A tryptophan, the only aromatic residue in the site, lies near one end of a largely helical surface on the target, an HTH cro/C1-type domain-containing protein from Hyphomicrobiales. Nonpolar side chains run on from it, bordered by charged and polar ones.

Target sequence: MRECMSGRKSNARSGEAPHPVDVIAGRNLHIARTLAGYTQQRLADEVGLTFQQIQKYENAKSRMSISRAWQFSQLLGISFSAFVEGADDKPIDWAMSGPEFNEWLSLYVRARKTDQLPEITAVASRIVKLCEPDPEHSQCR

The starting binder is a minibinder of 66 residues in four helices: SQRERNRRPFGLIMEFLTRMARTNPKAKEILEFGEQLTEKQQAKFLQVGLDNDGITIAQFKRMVLQ

Computed backbone of the complex, before any changes:
């Protein structure tokens, strides 16, 4: 696609296109909030915002200030740098919004509600090992 | 010692297996095995994996059914 008209133009009215880092930060906020067991409404209540403002952050319709992101990191128990994870050194290359990802995220959140997440994780890890084709570690039965 | 706390974790593990079984025949085998277990055997299902590394599915099944 080409710019038909050169020149800067007074057409800068839509400086609202989301920067890729703001998209990443919104996705990481969504993940962190869901992992912490917060609804958008509950997170909004704790920081004095509306749930629509939380939704805007998560969808990159509004930019998070640094102080707001810090506040979220403290409430959600994550490092502040988690919001920009994938922006500098390596992008997140797995889809963070696909139906399969959401199914796994939901399952993880439900496991956390049992207060037995370490036990569930250990069993799941064992099941994965049982399902691997790993002959050098367990060849001959 | 995980006997009375096993009901909800077992159900979540079976959901995990259900998702794996979509593409993994070994997971399907373990899923079908788990669907037939009594509550006592379900507790054993959860415990055996923690204590033994490097076992086969056949060995796992035998240990759960003891």
């Amino acid at each position: 696609m080409r710019e038909c008209m050169s020149g800067r133009k007074s057409n800068a009215r839509s400086g609202e296109a989301p920067h890729p880092v703001d998209v990443i930060a919104g996705r990481n906020l969504h993940i962190a909030r869901t992992l912490a067991g917060y609804t958008q409404q509950r997170l909004a209540d704790e920081v004095g915002l509306t749930f629509q403002q939380i939704q805007k952050y998560e969808n990159a319709k509004s930019r998070m200030s640094i102080s707001r992101a810090w506040q979220f990191s403290q409430l959600l128990g994550i490092s502040f740098s988690a919001f920009v994870e994938g922006a500098d050194d390596k992008p997140i290359d797995w889809a963070m919004s696909g139906p399969e990802f959401n199914e796994w995220l939901s399952l993880y959140v439900r496991a956390r509600k049992t207060d037995q997440l370490p036990e569930i994780t250990a069993v799941a890890s064992r099941i994965v090992k049982l399902c691997e084709p790993d002959p050098e570690h367990s060849q001959c039965r | 010692s995980q006997r009375e706390r096993n009901r909800r974790p077992f159900g979540l593990i079976m959901e995990f297996l259900t998702r794996m079984a979509r593409t993994n025949p070994k997971a399907k085998e373990i899923l079908e095995f788990g669907e037939q277990l009594t509550e006592k055997q379900q507790a054993k299902f959860l415990q055996v994996g923690l204590d033994n590394d490097g076992i086969t599915i056949a060995q796992f099944k035998r240990m759960v059914l003891q």

All structures and outcomes here are computed, with binding judged from predicted interfaces rather than measured. Residues numbered above 100 belong to the target, and all others named belong to the binder. At the outset, binder helix 1 lies along the target's nonpolar surface, including W104, while the other helices touch V123, I127, L130 and C131.

The first design changes Q to L at position 2 and A to L at position 27, and it ranks worse than the start. Q2 in helix 1 has no lasting contact with the target, and A27 in helix 2 only grazes C131. The edited binder cannot be placed reliably, so there are no new contacts to explain the result. The start remains the running best.

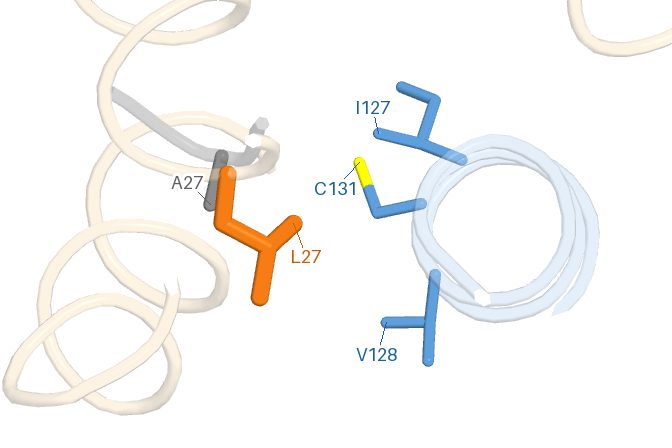
A to L at position 27 is shown near I127, V128 and C131, with the old side chain gray, the new one orange and target residues blue. Throughout, dashed lines are the polar contacts of just the one model drawn; only those that persist from model to model count as bonds in the text.

With P to A at position 9 and F to M at position 16, predicted affinity increases. A9 keeps proline's contact with I120 but leaves Q116. M16 gives up L107 and still lies against W104, A124, I127 and V128. Elsewhere, R5 gains a salt bridge to D115, M20 reaches W104 and N24 hydrogen-bonds to the C131 backbone, while L46 leaves V123. Removing a proline may regularize helix 1, and flexible methionine may settle more easily than a ring, but their effects cannot be separated. Both edits are carried forward.

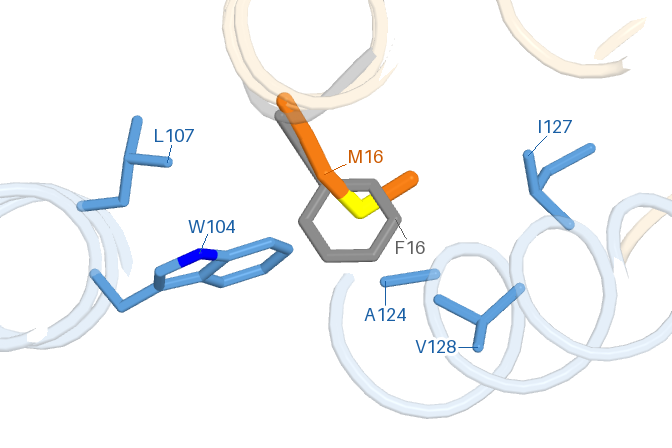
F to M at position 16 is shown among target residues W104, L107, A124, I127 and V128.

Changing R to G at position 8 and M to L at position 20 leaves the rank about the same. Glycine loses the contact with T114, and L20 holds W104 without reaching V128 or C131. R19 now meets W104, which may compensate, though the contacts do not fully explain the tolerance. Neither edit is kept.

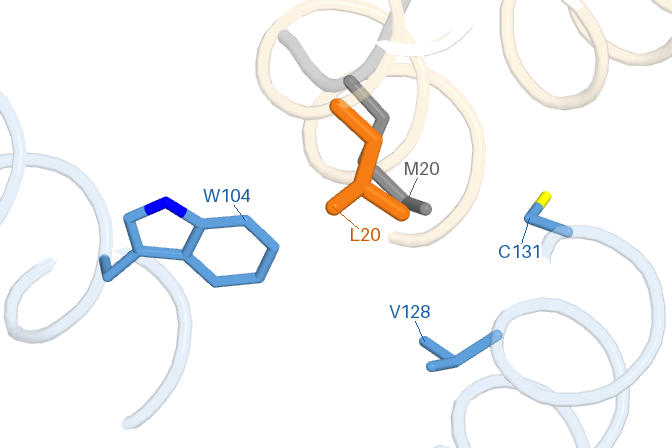
M to L at position 20 appears beside target residues W104, V128 and C131.

The edit E to Q at position 15 is expected to reduce affinity. Both side chains rest on L107, but the salt bridge to R110 becomes a neutral hydrogen bond, and N52 loses its backbone hydrogen bond to R126. Since E and Q are nearly the same shape, the negative charge probably matters. E15 stays.

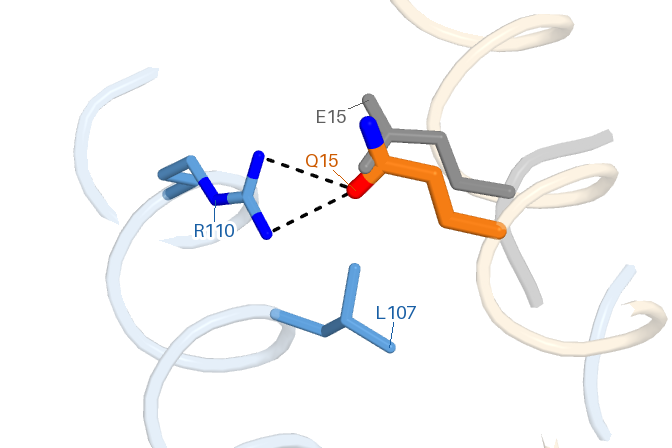
E to Q at position 15 is drawn with target residues L107 and R110.

A design with A to L at position 9 and K to P at position 26 ranks lower. L9 touches E119 as well as I120. In helix 2, P26 still meets C131 but loses lysine's hydrogen bond to the E132 backbone and its salt bridge to D134. Those polar losses are a plausible cause, although L9 may contribute, and both edits are dropped.

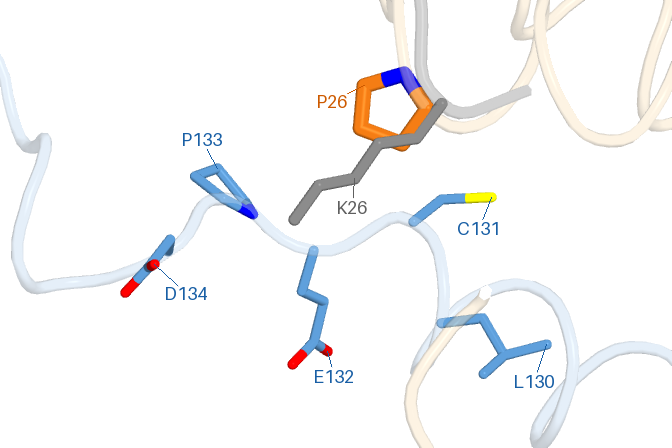
K to P at position 26 is shown against target residues L130 through D134.

After L to F at position 12 and I to V at position 57, predicted binding is stronger. L12 touches R110 and A111, whereas F12 also reaches L107, T114 and I120. A9 leaves I120, and R19 gains W104. In helix 4, position 57 only brushes L130 with either side chain. The broad ring, covering more nonpolar surface, is the likelier source of the gain, though it is not tested alone. This design becomes the running best.

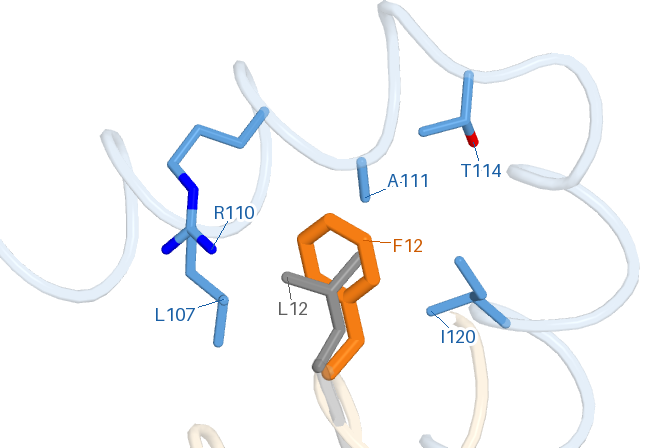
L to F at position 12 is shown among target residues L107, R110, A111, T114 and I120.

The edit R to Y at position 8 ranks worse and is set aside. Tyrosine keeps T114 and adds I120, but the hydrogen bond to Q116 disappears. F12, one helical turn away, also loses R110 and T114, which suggests that the two rings compete for space.

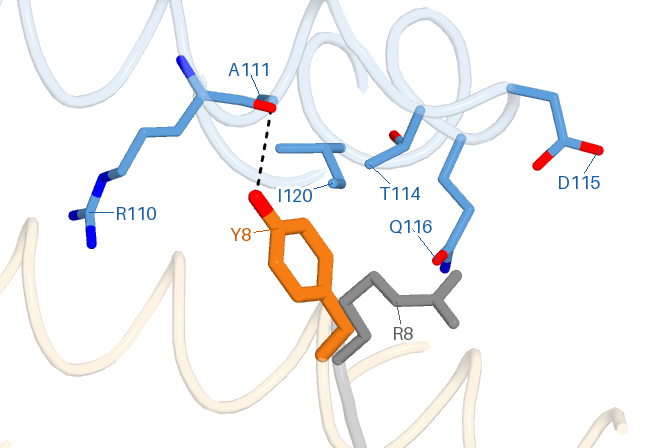
R to Y at position 8 appears with target residues including T114, Q116 and I120.

Predicted affinity decreases with F to M at position 12 and R to E at position 19.

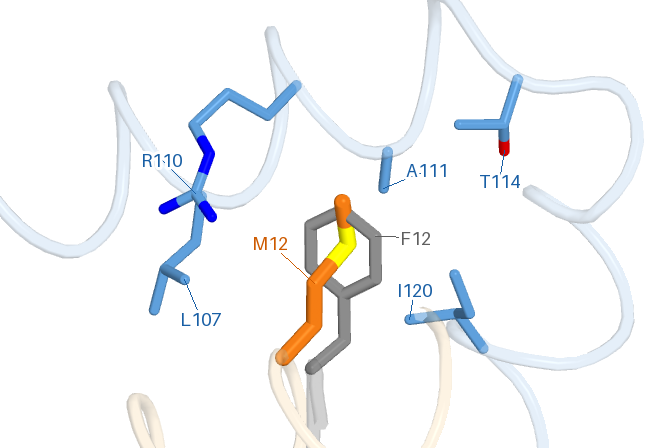
F to M at position 12 is drawn with target residues L107, R110, A111, T114 and I120.

Combining R to G at position 8 with N to Q at position 24 gives weaker predicted binding than the running best, which still has F12 and R19. Glycine gives up T114 and the hydrogen bond to Q116, and it generally makes helices less stable. In the loop after helix 1, Q24 only skims C131, where asparagine bonds to the backbone. This pair alone cannot show which loss matters, and it is not kept.

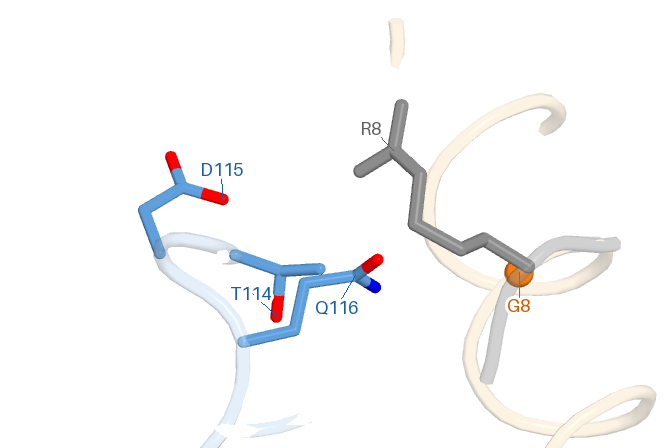
R to G at position 8 is shown beside target loop residues T114, D115 and Q116.

With R to K at position 5, predicted affinity is essentially unchanged. Lysine reproduces the salt bridge to D115, along with the backbone hydrogen bond and packing at Q116. Either long, positive side chain appears to suit this target loop, and the running best retains R5.

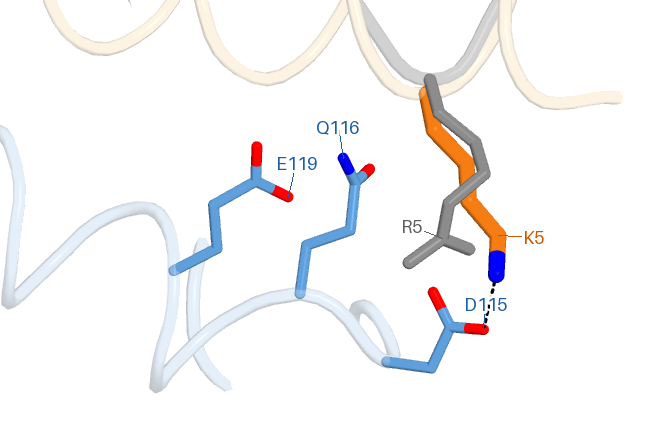
R to K at position 5 appears near target residues D115, Q116 and E119.

A design carrying R to A at position 5 and F to R at position 12 ranks far worse and is discarded. It yields no dependable model of the complex, so only the old contacts offer clues. Alanine cannot form a salt bridge with D115, and arginine would bring a charge to the largely nonpolar patch under F12.

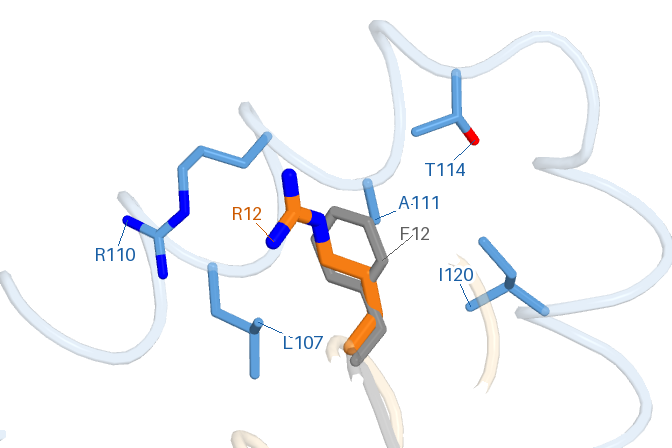
F to R at position 12 is shown with target residues L107, R110, A111, T114 and I120.

The edits M to F at position 20 and D to E at position 53 make little difference to the rank. F20 covers W104, V128 and C131 as methionine does, and loop residue 53 switches its salt bridge from K129 to R126. L46 gains V123 while M16 loses V128. These look like even exchanges, and the running best stands.

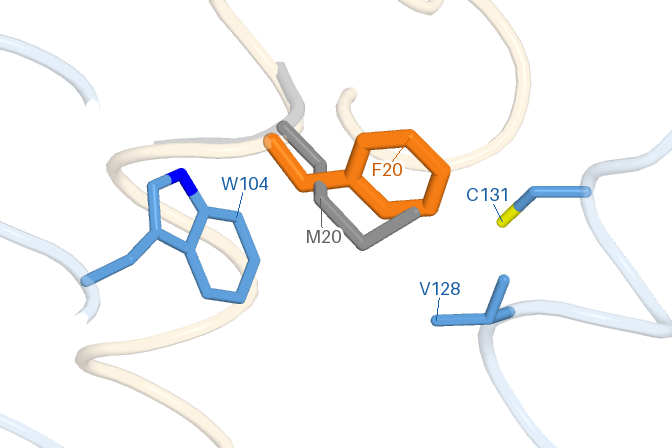
M to F at position 20 is drawn beside target residues W104, V128 and C131.

Changing R to Q at position 5 and K to H at position 26 is expected to reduce affinity. Q5 preserves the Q116 contacts but loses the salt bridge to D115. H26 stays on C131 and bonds to the backbone of L130 instead of E132, losing the salt bridge to D134. Charge pairing thus disappears at both ends of the interface, a likely reason for the decline. Neither edit is kept.

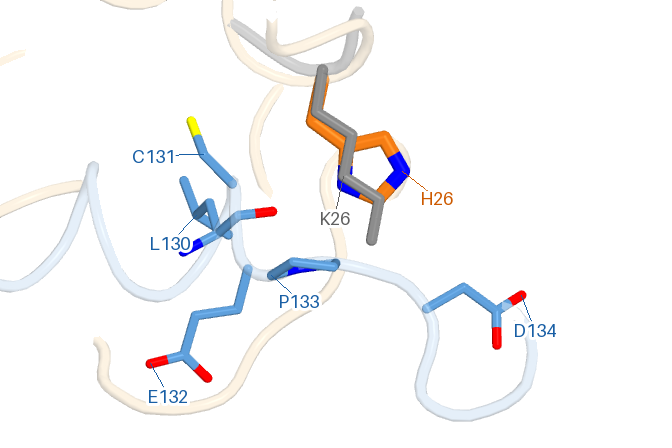
K to H at position 26 appears alongside target residues L130 through D134.

With F to I at position 12 and N to Y at position 24, the design ranks lower and is dropped. Isoleucine reaches only A111 and I120, and tyrosine trades the hydrogen bond to the C131 backbone for a glancing touch. A9 regains I120, but R19 leaves W104. Reduced coverage at position 12 is again a plausible contributor.

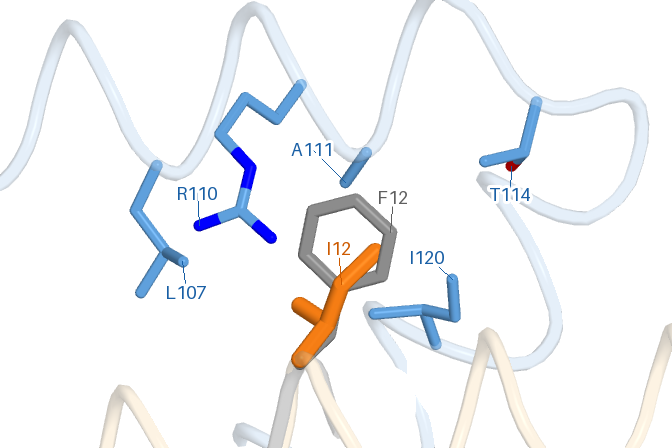
F to I at position 12 is shown among target residues L107, R110, A111, T114 and I120.

For R to I at position 5 together with F to L at position 12, predicted binding is far weaker. I5 rests on Q116 with neither the salt bridge nor the backbone hydrogen bond, and L12 retreats to R110 and A111. R8 also loses T114 and Q116, and F60 leaves I127. The large drop may reflect the start of helix 1 losing much of its hold on the target loop. R5 and F12 stay.

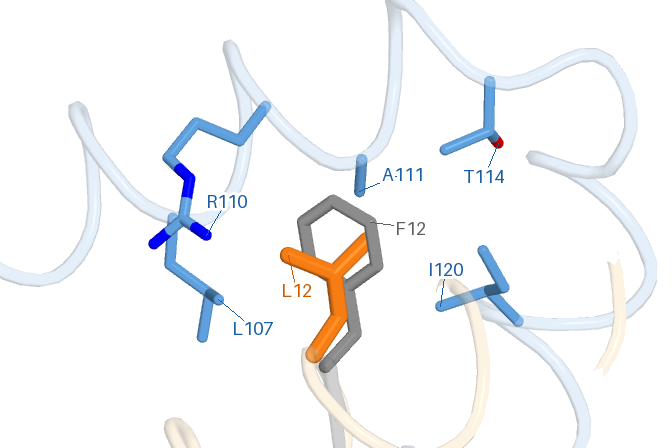
F to L at position 12 appears with target residues L107, R110, A111, T114 and I120.

On its own, N to Q at position 24 ranks about the same and is not adopted. The hydrogen bond to the C131 backbone is lost, so it appears dispensable. This points to G8 as the liability when the two edits are paired, although glycine is tolerated alongside L20 in the earlier binder with L12. Its cost seems to depend on context.

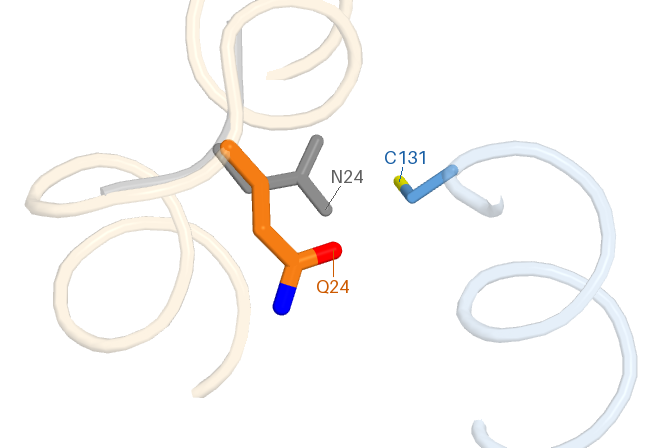
N to Q at position 24 is drawn next to target residue C131.

The edit R to I at position 19 is expected to enhance affinity. Both side chains lie against E103 and W104, so the gain involves no new partner. A compact nonpolar side chain may suit the tryptophan ring better than a flexible, charged one, consistent with E19 failing to touch it. The edit is carried forward.

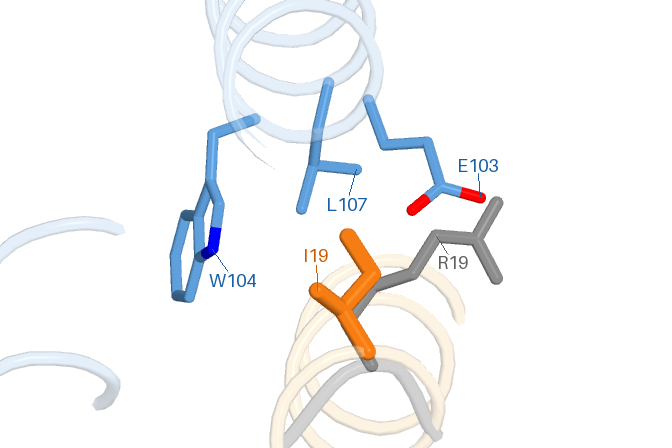
R to I at position 19 is shown beside target residues E103, W104 and L107.

A design with I to P at position 30 and D to E at position 53 ranks far lower and is discarded. In the running best, I30 lies against L130, while D53 touches R126 and pairs with K129. The variant has no trustworthy bound arrangement. Because E53 is tolerated in an earlier design, the likelier cause is proline disrupting helix 2.

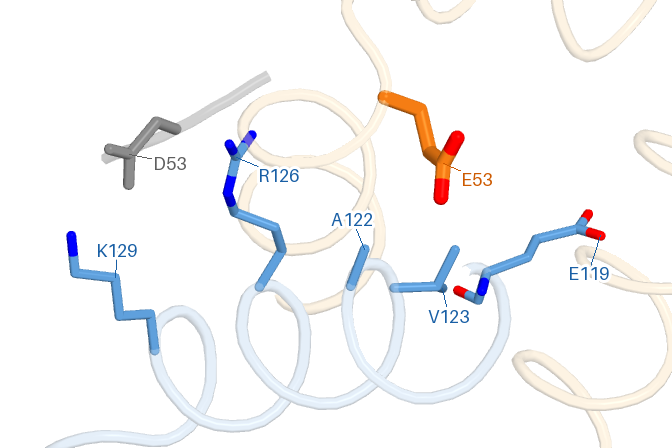
D to E at position 53, with the variant laid onto the earlier design's pose, appears near target residues including R126 and K129.

The best design overall combines P to A at position 9, L to F at position 12, F to M at position 16, R to I at position 19 and I to V at position 57. It ranks far better than the start, and its interface is predicted with confidence.

Final sequence: SQRERNRRAFGFIMEMLTIMARTNPKAKEILEFGEQLTEKQQAKFLQVGLDNDGITVAQFKRMVLQ

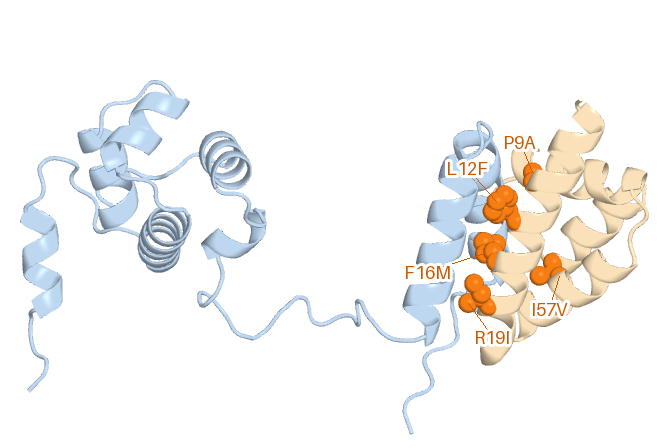
The whole final complex has the target in pale blue and the binder in pale orange, with side chains that differ from the start as orange spheres.

Against this target, the predictions favor a helix with a nonpolar face running from the patch around A111 and I120 to W104. Position 12 does best with phenylalanine, which covers more target surface than L, I or M. Methionine at 16, introduced with alanine at 9, fits among W104, A124, I127 and V128. Isoleucine is preferred at 19, while position 20 appears to accept several nonpolar side chains. I13, L17, I30, F45 and F60 complete the modelled packing from V123 to L130.

Around that core, the predictions favor complementary polar groups: R or K at 5 for D115, R at 8 for Q116, E at 15 for R110 and, on the evidence of paired edits, K at 26 for D134. They disfavor designs that remove those salt bridges, put a smaller or charged side chain at 12, add a neighboring ring at 8 or bring proline into helix 2.